# Minibinder variants against tubulinyl-Tyr carboxypeptidase 2, isoform 3

Target sequence: METAKEMTRESLPIKCLEAVILGIYLTNGQPSIERFPISFKTYFSGNYFHHVVLGIYCNGRYGSLGMSRRAELMDKPLTFRTLSDLIFDFEDSYKKYLHTVKKVKIGLYVPHEPHSFQPIEWKQLVLNVSKMLRADIRKELEKYARDMRMKGLCSH

Starting binder: MSIEEFLRLVQRDIRYFMRKAAEARRRGGRPPEFSPDDPLYYYFYYFYRFGGNPRVYFMFAVFRPPIIKAREELLRQ

Predicted structure:
């Protein structure tokens, strides 16, 4: 059982943020692997919850790394053909736990440069997904994913 | 090694870090005592010393080469 202190930790669980940072450093030596944070704001039983995972893009496929108390809300295999399919899988997993995803936030690709001290961009795209049809969510996510892939090519 | 296998091993290391962090919390929140030979030593050290602040995590870049070396040796097993 969680303590009242742990139950009131509303911004980001330390464990999930720690996993994102560690996942970035552990993948820095693999330039073919792009990394970008994905954040969720969810609602359940009168309360809002925040979670973050590390999105992964490699060779036309999406997946994730991360930690959660729920196995369905952390790492996912590199099998998703689109960013939208990955995000919808998280939303479906949240629904199983009676959480409504209110917002999804997507960051930028994290640079691979050793010794870089540049801040991580956590929320370049913010979608209020609970107020949107899935077709419209997909349109926005796929536009963003294309923009990210184009920027990655241009930075070389 | 396939990218999929590499990512599975990264996730395994992340879970290892979480277990070590949980041990530290049971001991009153102090950083766990780790050998410098532990592949994740510098992540544990700087993470706990700087309180998990994301901006401070950029200091891991200073220690990145030892972490990559330890990672590569782990993968050769």
């Amino acid at each position: 059982m969680e303590t009242a202190k742990e139950m009131t930790r509303e911004s980001l669980p330390i464990k999930c943020l720690e996993a994102v940072i560690l996942g970035i450093y552990l993948t820095n030596g693999q330039p073919s692997i792009e990394r970008f944070p994905i954040s969720f704001k969810t609602y359940f039983s009168g309360n809002y919850f925040h979670h973050v995972v590390l999105g992964i893009y490699c060779n036309g496929r999406y997946g994730s790394l991360g930690m959660s108390r729920r196995a369905e809300l952390m790492d996912k295999p590199l099998t998703f053909r689109t960013l939208s399919d990955l995000i919808f899988d998280f939303e479906d997993s949240y629904k199983k736990y009676l959480h409504t995803v209110k917002k999804v936030k997507i960051g930028l690709y994290v640079p691979h440069e050793p010794h870089s001290f540049q801040p991580i961009e956590w929320k370049q795209l913010v979608l209020n997904v609970s107020k949107m049809l899935r077709a419209d969510i997909r349109k926005e996510l796929e536009k963003y994913a294309r923009d990210m892939r184009m920027k990655g090519l241009c930075s070389h | 090694m396939s990218i999929e296998e590499f990512l599975r091993l990264v996730q395994r290391d992340i879970r290892y870090f979480m277990r070590k962090a949980a041990e530290a919390r049971r001991r009153g929140g102090r950083p766990p005592e780790f050998s410098p030979d532990d592949p994740l030593y510098y992540y544990f050290y700087y993470f706990y010393r700087f309180g998990g602040n994301p901006r401070v995590y950029f200091m891991f870049a200073v220690f990145r080469p030892p972490i990559i070396k330890a990672r590569e040796e782990l993968l050769r097993q």

All structures here were modelled, and every effect on binding is a prediction drawn from them, not a measurement.

## I67V/R71V

Binder Ile67 and Arg71, in helix 3, had no steady target contacts. The variant was predicted to bind much like the working design, at this point the starting binder. The pose shifted and Val71 reached target Leu17, without evident benefit. Neither mutation was kept.

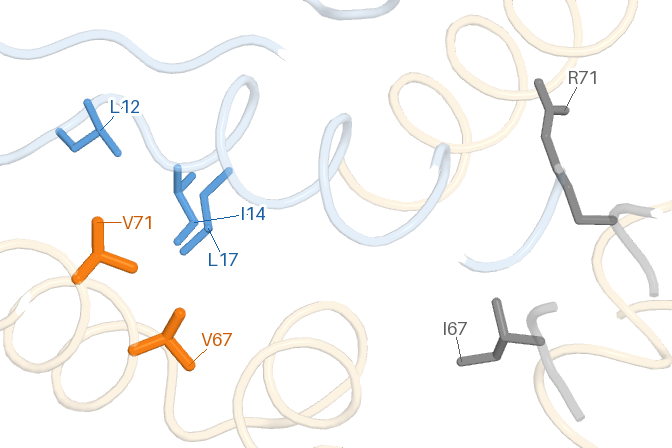
I67V/R71V near target Leu12, Ile14 and Leu17, with old side chains gray, new ones orange and target residues blue. The close-ups each come from a single predicted structure, whose polar contacts are dashed; the text counts only contacts that most of the models share.

## V10F/I14Y

In binder helix 1, Val10 touched target Leu26, Thr27 and Leu65, and Ile14 touched target Ala19 and Met67. The variant was expected to be far less able to bind and was dropped. No reliable pose emerged, possibly because the aromatic rings were too bulky for this closely packed face.

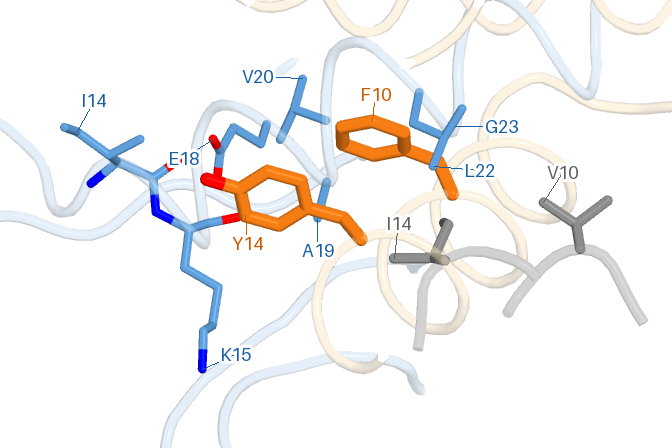
V10F/I14Y laid onto the working design's pose, near target Ala19, Leu22 and Gly23.

## L7E/F58L

Binder Leu7 (helix 1) lay against target Ile56 and Leu65, and Phe58 (helix 3) against target Pro119 and Ile120. With L7E/F58L, predicted binding fell sharply, and the pair was discarded. The binder could not be placed reliably. A charge against nonpolar residues was a plausible cause, though L7E was not tested alone.

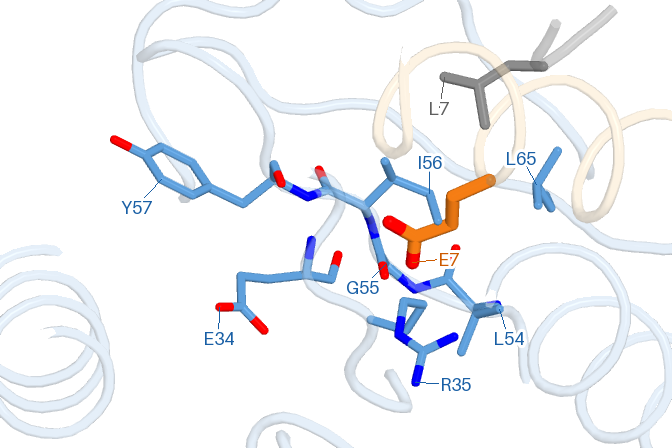
L7E laid onto the working design's pose, near target Ile56 and Leu65.

## Y43F/M59L/P66A

Binder Tyr43 (helix 2) contacted target Leu22. In helix 3, Met59 grazed target Tyr25 and Pro66 had no steady partner. Predicted binding matched the working design's, which stayed. In a shifted pose, Phe43 met target Ile21 and binder Met18 lost target Lys15. The tyrosine hydroxyl seemed dispensable at this stage.

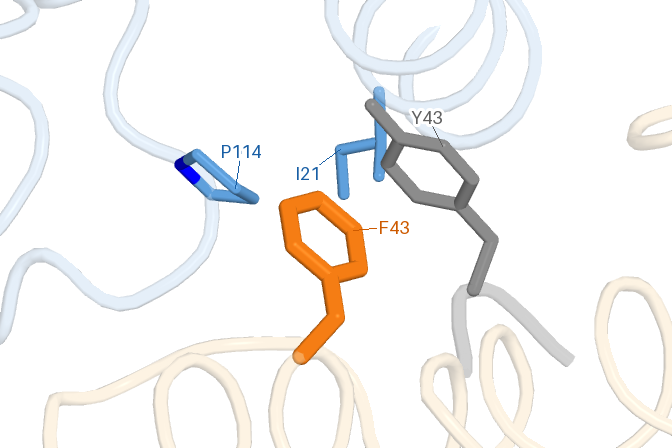
Y43F near target Ile21 and Pro114.

## F58Y/I67L

In binder helix 3, Phe58 rested on target Pro119 and Ile120, while Ile67 lacked a steady contact. The variant was computed to be about as able to bind and was not kept. The binder shifted, leaving Tyr58 unengaged but bringing Leu67 and Leu40 against target Tyr25, perhaps an even trade.

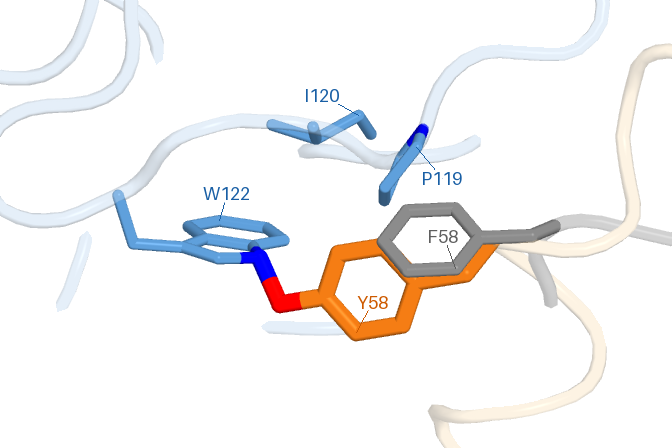
F58Y near target Pro119, Ile120 and Trp122.

## F60M/R64Y

Binder Phe60 and Arg64, in helix 3, touched target Tyr25 and Asn28, respectively. With F60M/R64Y, modelled binding appeared unaffected, and the working design stood. After a shift, Met60 lay on target Leu22 and Tyr64 had no lasting partner, suggesting that neither original contact was essential.

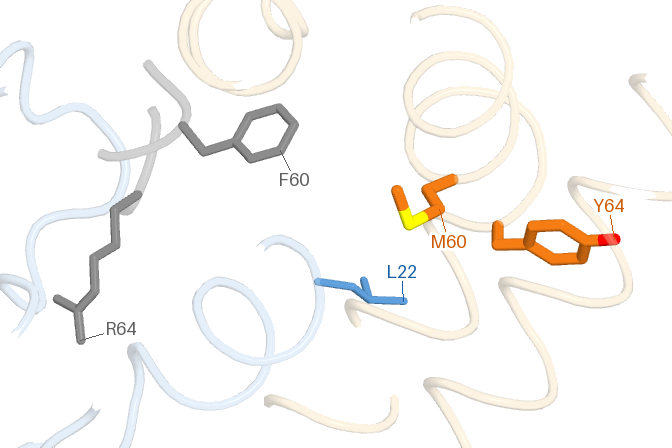
F60M/R64Y with target Leu22.

## V10R/F47Y/F58Y

Binder Val10 contacted target Leu26, Thr27 and Leu65, loop residue Phe47 met target Glu18, and Phe58 met target Pro119 and Ile120. The variant was predicted to be a much weaker binder and was dropped. It had no dependable pose. F58Y had been tolerated earlier, so suspicion fell on the long, charged Arg10, although F47Y could have contributed.

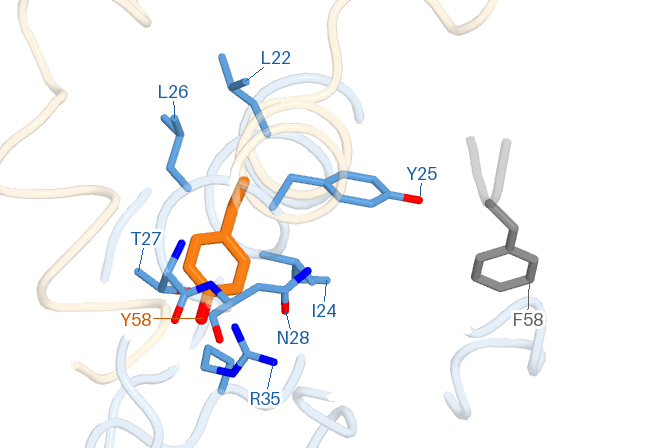
F58Y laid onto the working design's pose, near target Ile24, Tyr25 and Asn28.

## V10A/F58H/M59I

Binder Val10 sat against target Leu26, Thr27 and Leu65, Phe58 against target Pro119 and Ile120, and Met59 only brushed target Tyr25. The variant was expected to be just as able to bind and was not adopted. As the pose shifted, His58 and Ile59 were left unengaged. Ala10 retained target Leu26, and binder Ile14 picked up target Leu65, possibly compensating for the smaller side chain.

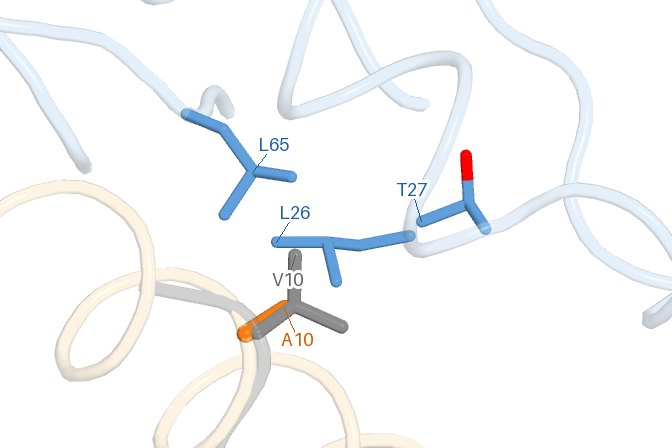
V10A with target Leu26, Thr27 and Leu65.

## E4Y/R25K/L40I

Binder Glu4 and Arg25 (helix 1) and Leu40 (helix 2) only skimmed target Leu78, Ile14 and Leu26, respectively. With these mutations, predicted binding was essentially unchanged, and none was retained. Tyr4 settled on target Leu78 in a shifted pose, while Lys25 and Ile40 made no steady contact. The sites were probably too peripheral to matter.

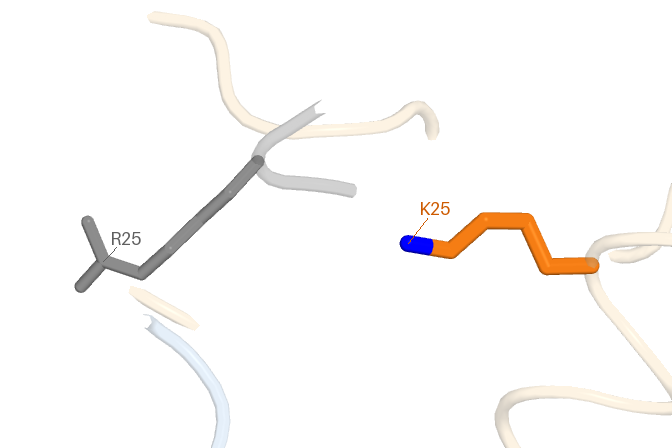
R25K, with no target residue close enough to draw.

## R25L/A61S

Binder Arg25 lightly touched target Ile14, and Ala61 (helix 3) lightly touched target Tyr25. The variant was no different from the working design in predicted binding and was set aside. The pose moved and neither new residue engaged the target, so there had probably been little to lose.

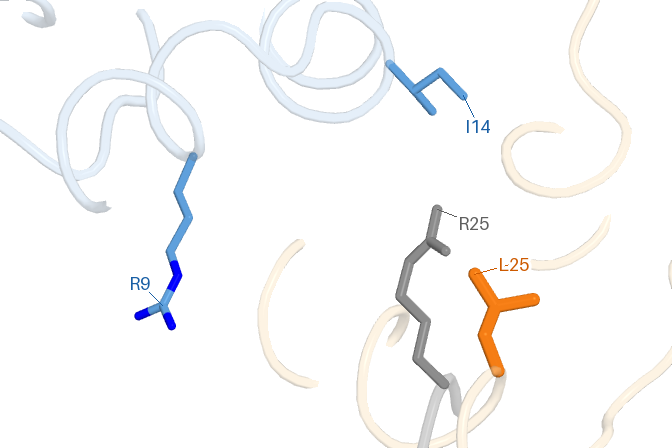
R25L near target Arg9 and Ile14.

## Y57W/R64K/R71A

In binder helix 3, Tyr57 contacted target Ile21, Arg64 contacted target Asn28, and Arg71 had no steady partner. The variant was computed to be equally able to bind, so the working design remained. Trp57 met target Glu18 in a shifted pose, while Lys64 and Ala71 stayed unengaged. This helix seemed able to accommodate a larger ring.

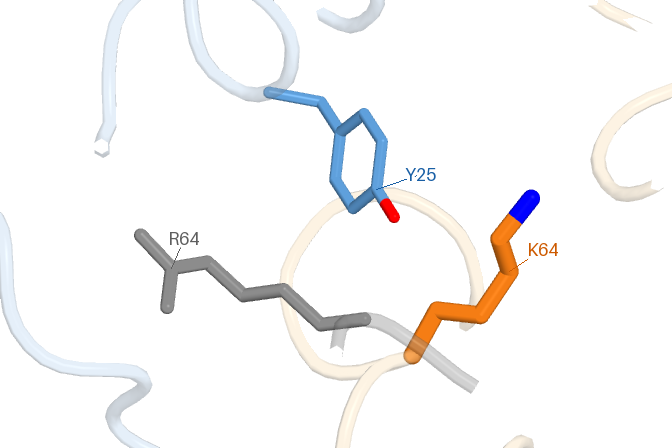
R64K near target Tyr25.

## V10P/Y57W

Binder Val10 nestled against target Leu26, Thr27 and Leu65, and Tyr57 against target Ile21. With V10P/Y57W, predicted binding was greatly diminished, and the pair was dropped. No trustworthy pose was found. Since Y57W had just been tolerated, the likelier cause was proline breaking the backbone hydrogen bonding of helix 1.

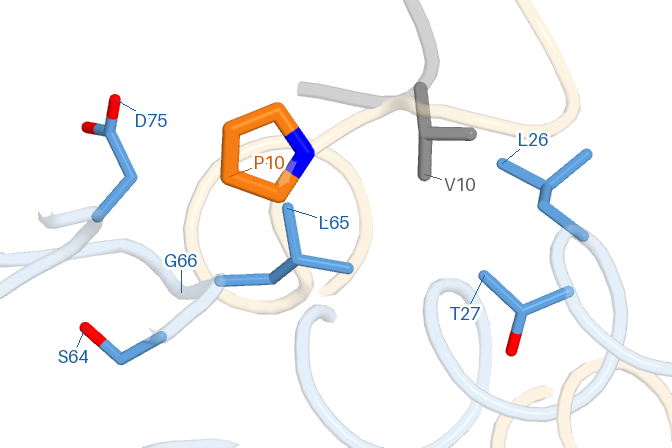
V10P laid onto the working design's pose, near target Leu26, Thr27 and Leu65.

## Q11H/R15L/Y57L

In binder helix 1, Gln11 hydrogen-bonded to the backbone of target Gly66 and touched target Asp75, while Arg15 lay on target Met67. Binder Tyr57 contacted target Ile21. The variant was predicted to be a weaker binder and was not kept.

His11 retained target Asp75 without the hydrogen bond, Leu15 retained target Met67, and Leu57 only grazed target Ile21. With the pose shifted, binder Leu7 lost target Ile56 and Leu65, and binder Ile14 lost target Met67. Looser packing along helix 1 may have been responsible.

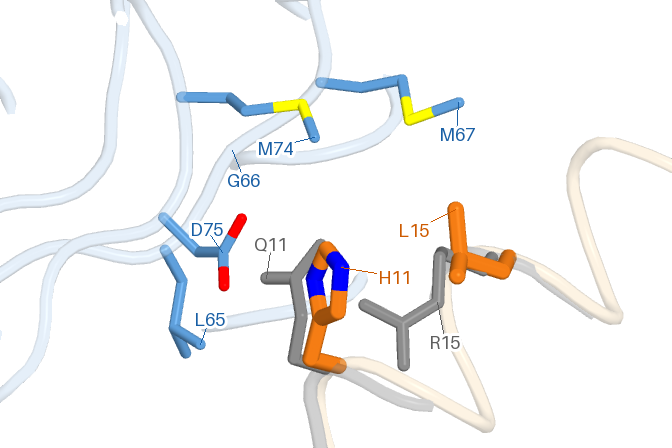
Q11H/R15L with target Gly66, Met67 and Asp75.

## F50Y/P66L

Neither binder Phe50, in a loop, nor Pro66, in helix 3, touched the target steadily. The variant was expected to be better able to bind and became the working design.

In a shifted pose, Tyr50 reached target Trp122, and binder Ile14, Leu40 and Tyr42 gained target Gly23, Tyr25 and Phe117, respectively. The added aromatic packing may have helped. Leu66 made no steady contact, but replacing proline could have steadied its helix. The two effects could not be separated.

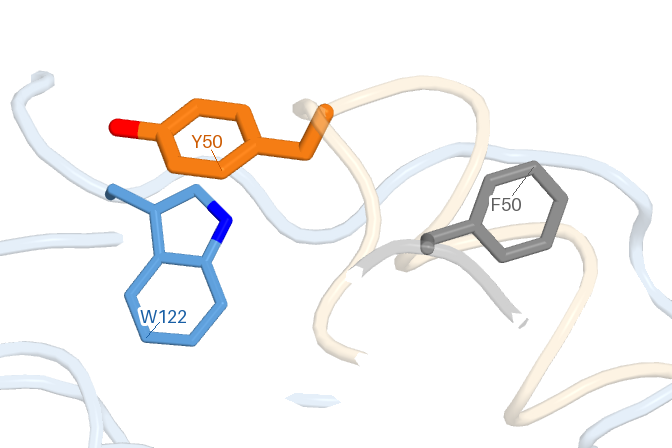
F50Y with target Trp122.

## Q11L/Y48G/R49P

Binder Gln11 still hydrogen-bonded to the target Gly66 backbone and touched target Asp75. In the binder loop, Tyr48 had no steady partner and Arg49 lay on target Pro119. With these mutations, predicted binding was enhanced, and all three were carried forward.

Leu11 kept target Asp75 but gave up the hydrogen bond, which was apparently dispensable. Pro49 packed against target Trp122, and Gly48 brushed target Ile120 and Trp122. Binder Tyr42 replaced Tyr46 in hydrogen-bonding to the target Gln118 backbone, while binder Leu7 and Val10 lost target Ile56 and Leu65, respectively. Glycine and proline may have shaped a better-fitting turn, though no mutation was isolated.

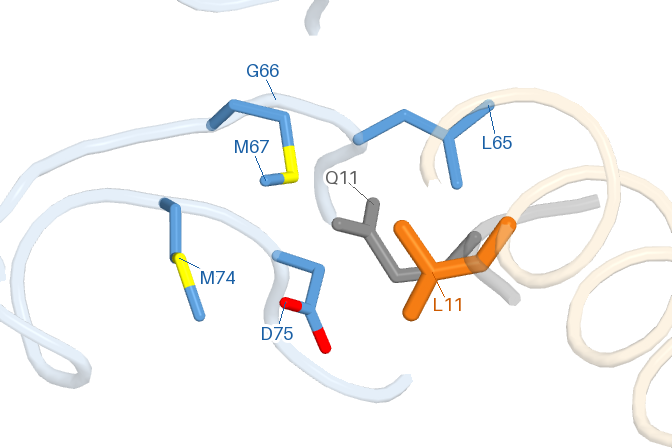
Q11L with target Gly66, Met67 and Asp75.

## Y43R/Y46K/M59I

In binder helix 2, Tyr43 now touched target Ile21 and Tyr25 and hydrogen-bonded to target Asn28, while Tyr46 skimmed target Pro119 and Ile120. Binder Met59 lay on target Glu18 and Leu22. The variant was predicted to bind far more weakly than the working design and was discarded.

It took a different pose, with none of the new residues engaged. Charged side chains probably replaced the rings poorly on this nonpolar surface. M59I had been tolerated before, but when Met59 was barely involved.

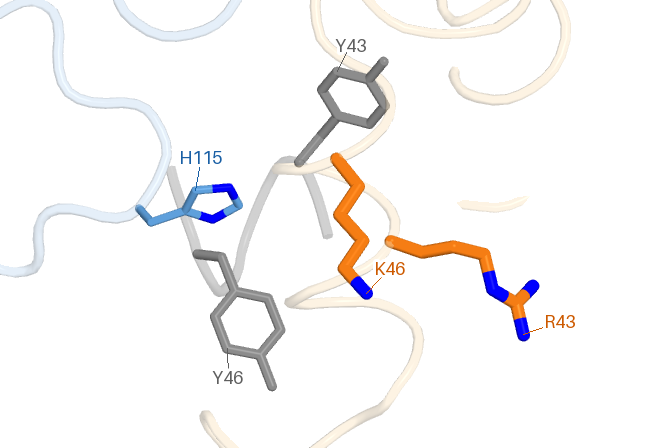
Y43R/Y46K near target His115.

## F6L/L7Q/R15Q

In binder helix 1, Phe6 contacted target Thr27, Gln30 and Ile33, and Leu7 contacted target Leu78. Binder Arg15 touched target Met67 and formed a salt bridge with target Asp75. The variant was computed to be much less able to bind and was dropped. Its placement was unreliable, plausibly because nonpolar packing and the charge pair were removed together.

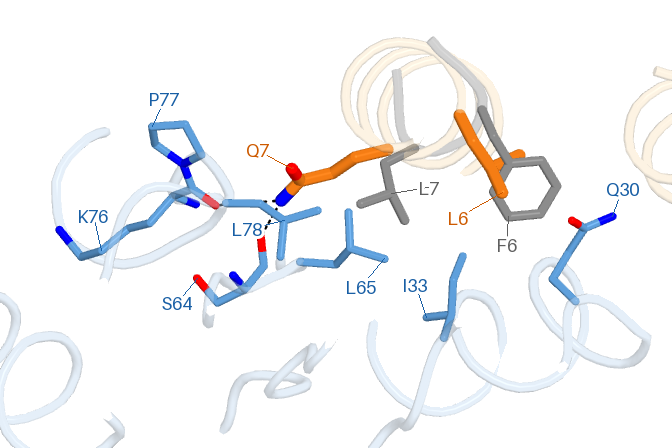
F6L/L7Q with target Gln30, Ile33, Leu65 and Leu78.

## V10S/F47V

Binder Val10 rested on target Leu26 and Thr27, and Phe47 on target Ile21 and Ile120. With V10S/F47V, predicted binding dropped steeply, and the working design stayed. No credible pose emerged. Since alanine had been tolerated at position 10, serine's polarity, the loss of the Phe47 ring, or both were likelier causes than a smaller residue 10.

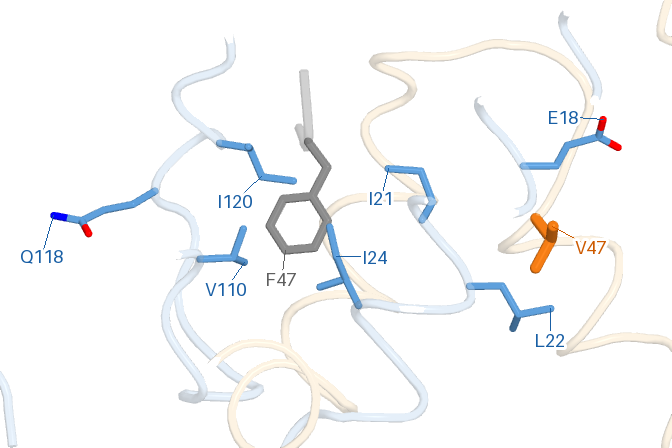
F47V laid onto the working design's pose, near target Ile21 and Ile120.

## Final design

The best design carried Q11L/Y48G/R49P/F50Y/P66L. It was predicted to bind far better than the starting binder, with a confidently modelled interface.

Final sequence: MSIEEFLRLVLRDIRYFMRKAAEARRRGGRPPEFSPDDPLYYYFYYFGPYGGNPRVYFMFAVFRPLIIKAREELLRQ

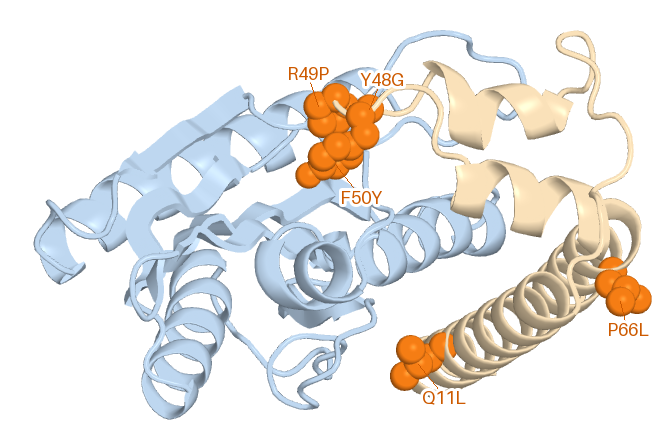
The final complex, with the target pale blue, the binder pale orange and mutated side chains as orange spheres.

## What the predictions favored

The predictions favored nonpolar coverage of the target helix spanning Ile14 to Thr27. Binder Phe6, Val10, Ile14, Phe17 and Met18 lined one side, with Leu7 on target Leu78. Tyr43, Phe47, Met59 and Phe60 gathered around target Ile21, Leu22 and Tyr25. At the edges, binder Arg15 and Arg25 paired with target Asp75 and Glu18.

Both predicted gains brought the binder loop against target Trp122, ending with Gly48, Pro49 and Tyr50, while binder Tyr42 engaged target Ser116 to Gln118. Leucines at binder positions 11 and 66 accompanied those gains.

Binder position 10 seemed to need a small nonpolar residue, valine or alanine. Changes to avoid were bulk, polarity or proline there, polar residues at 7, charges at 43 and 46, and loss of Arg15 or Phe47. Each was tested only alongside other mutations, so these preferences remained inferences.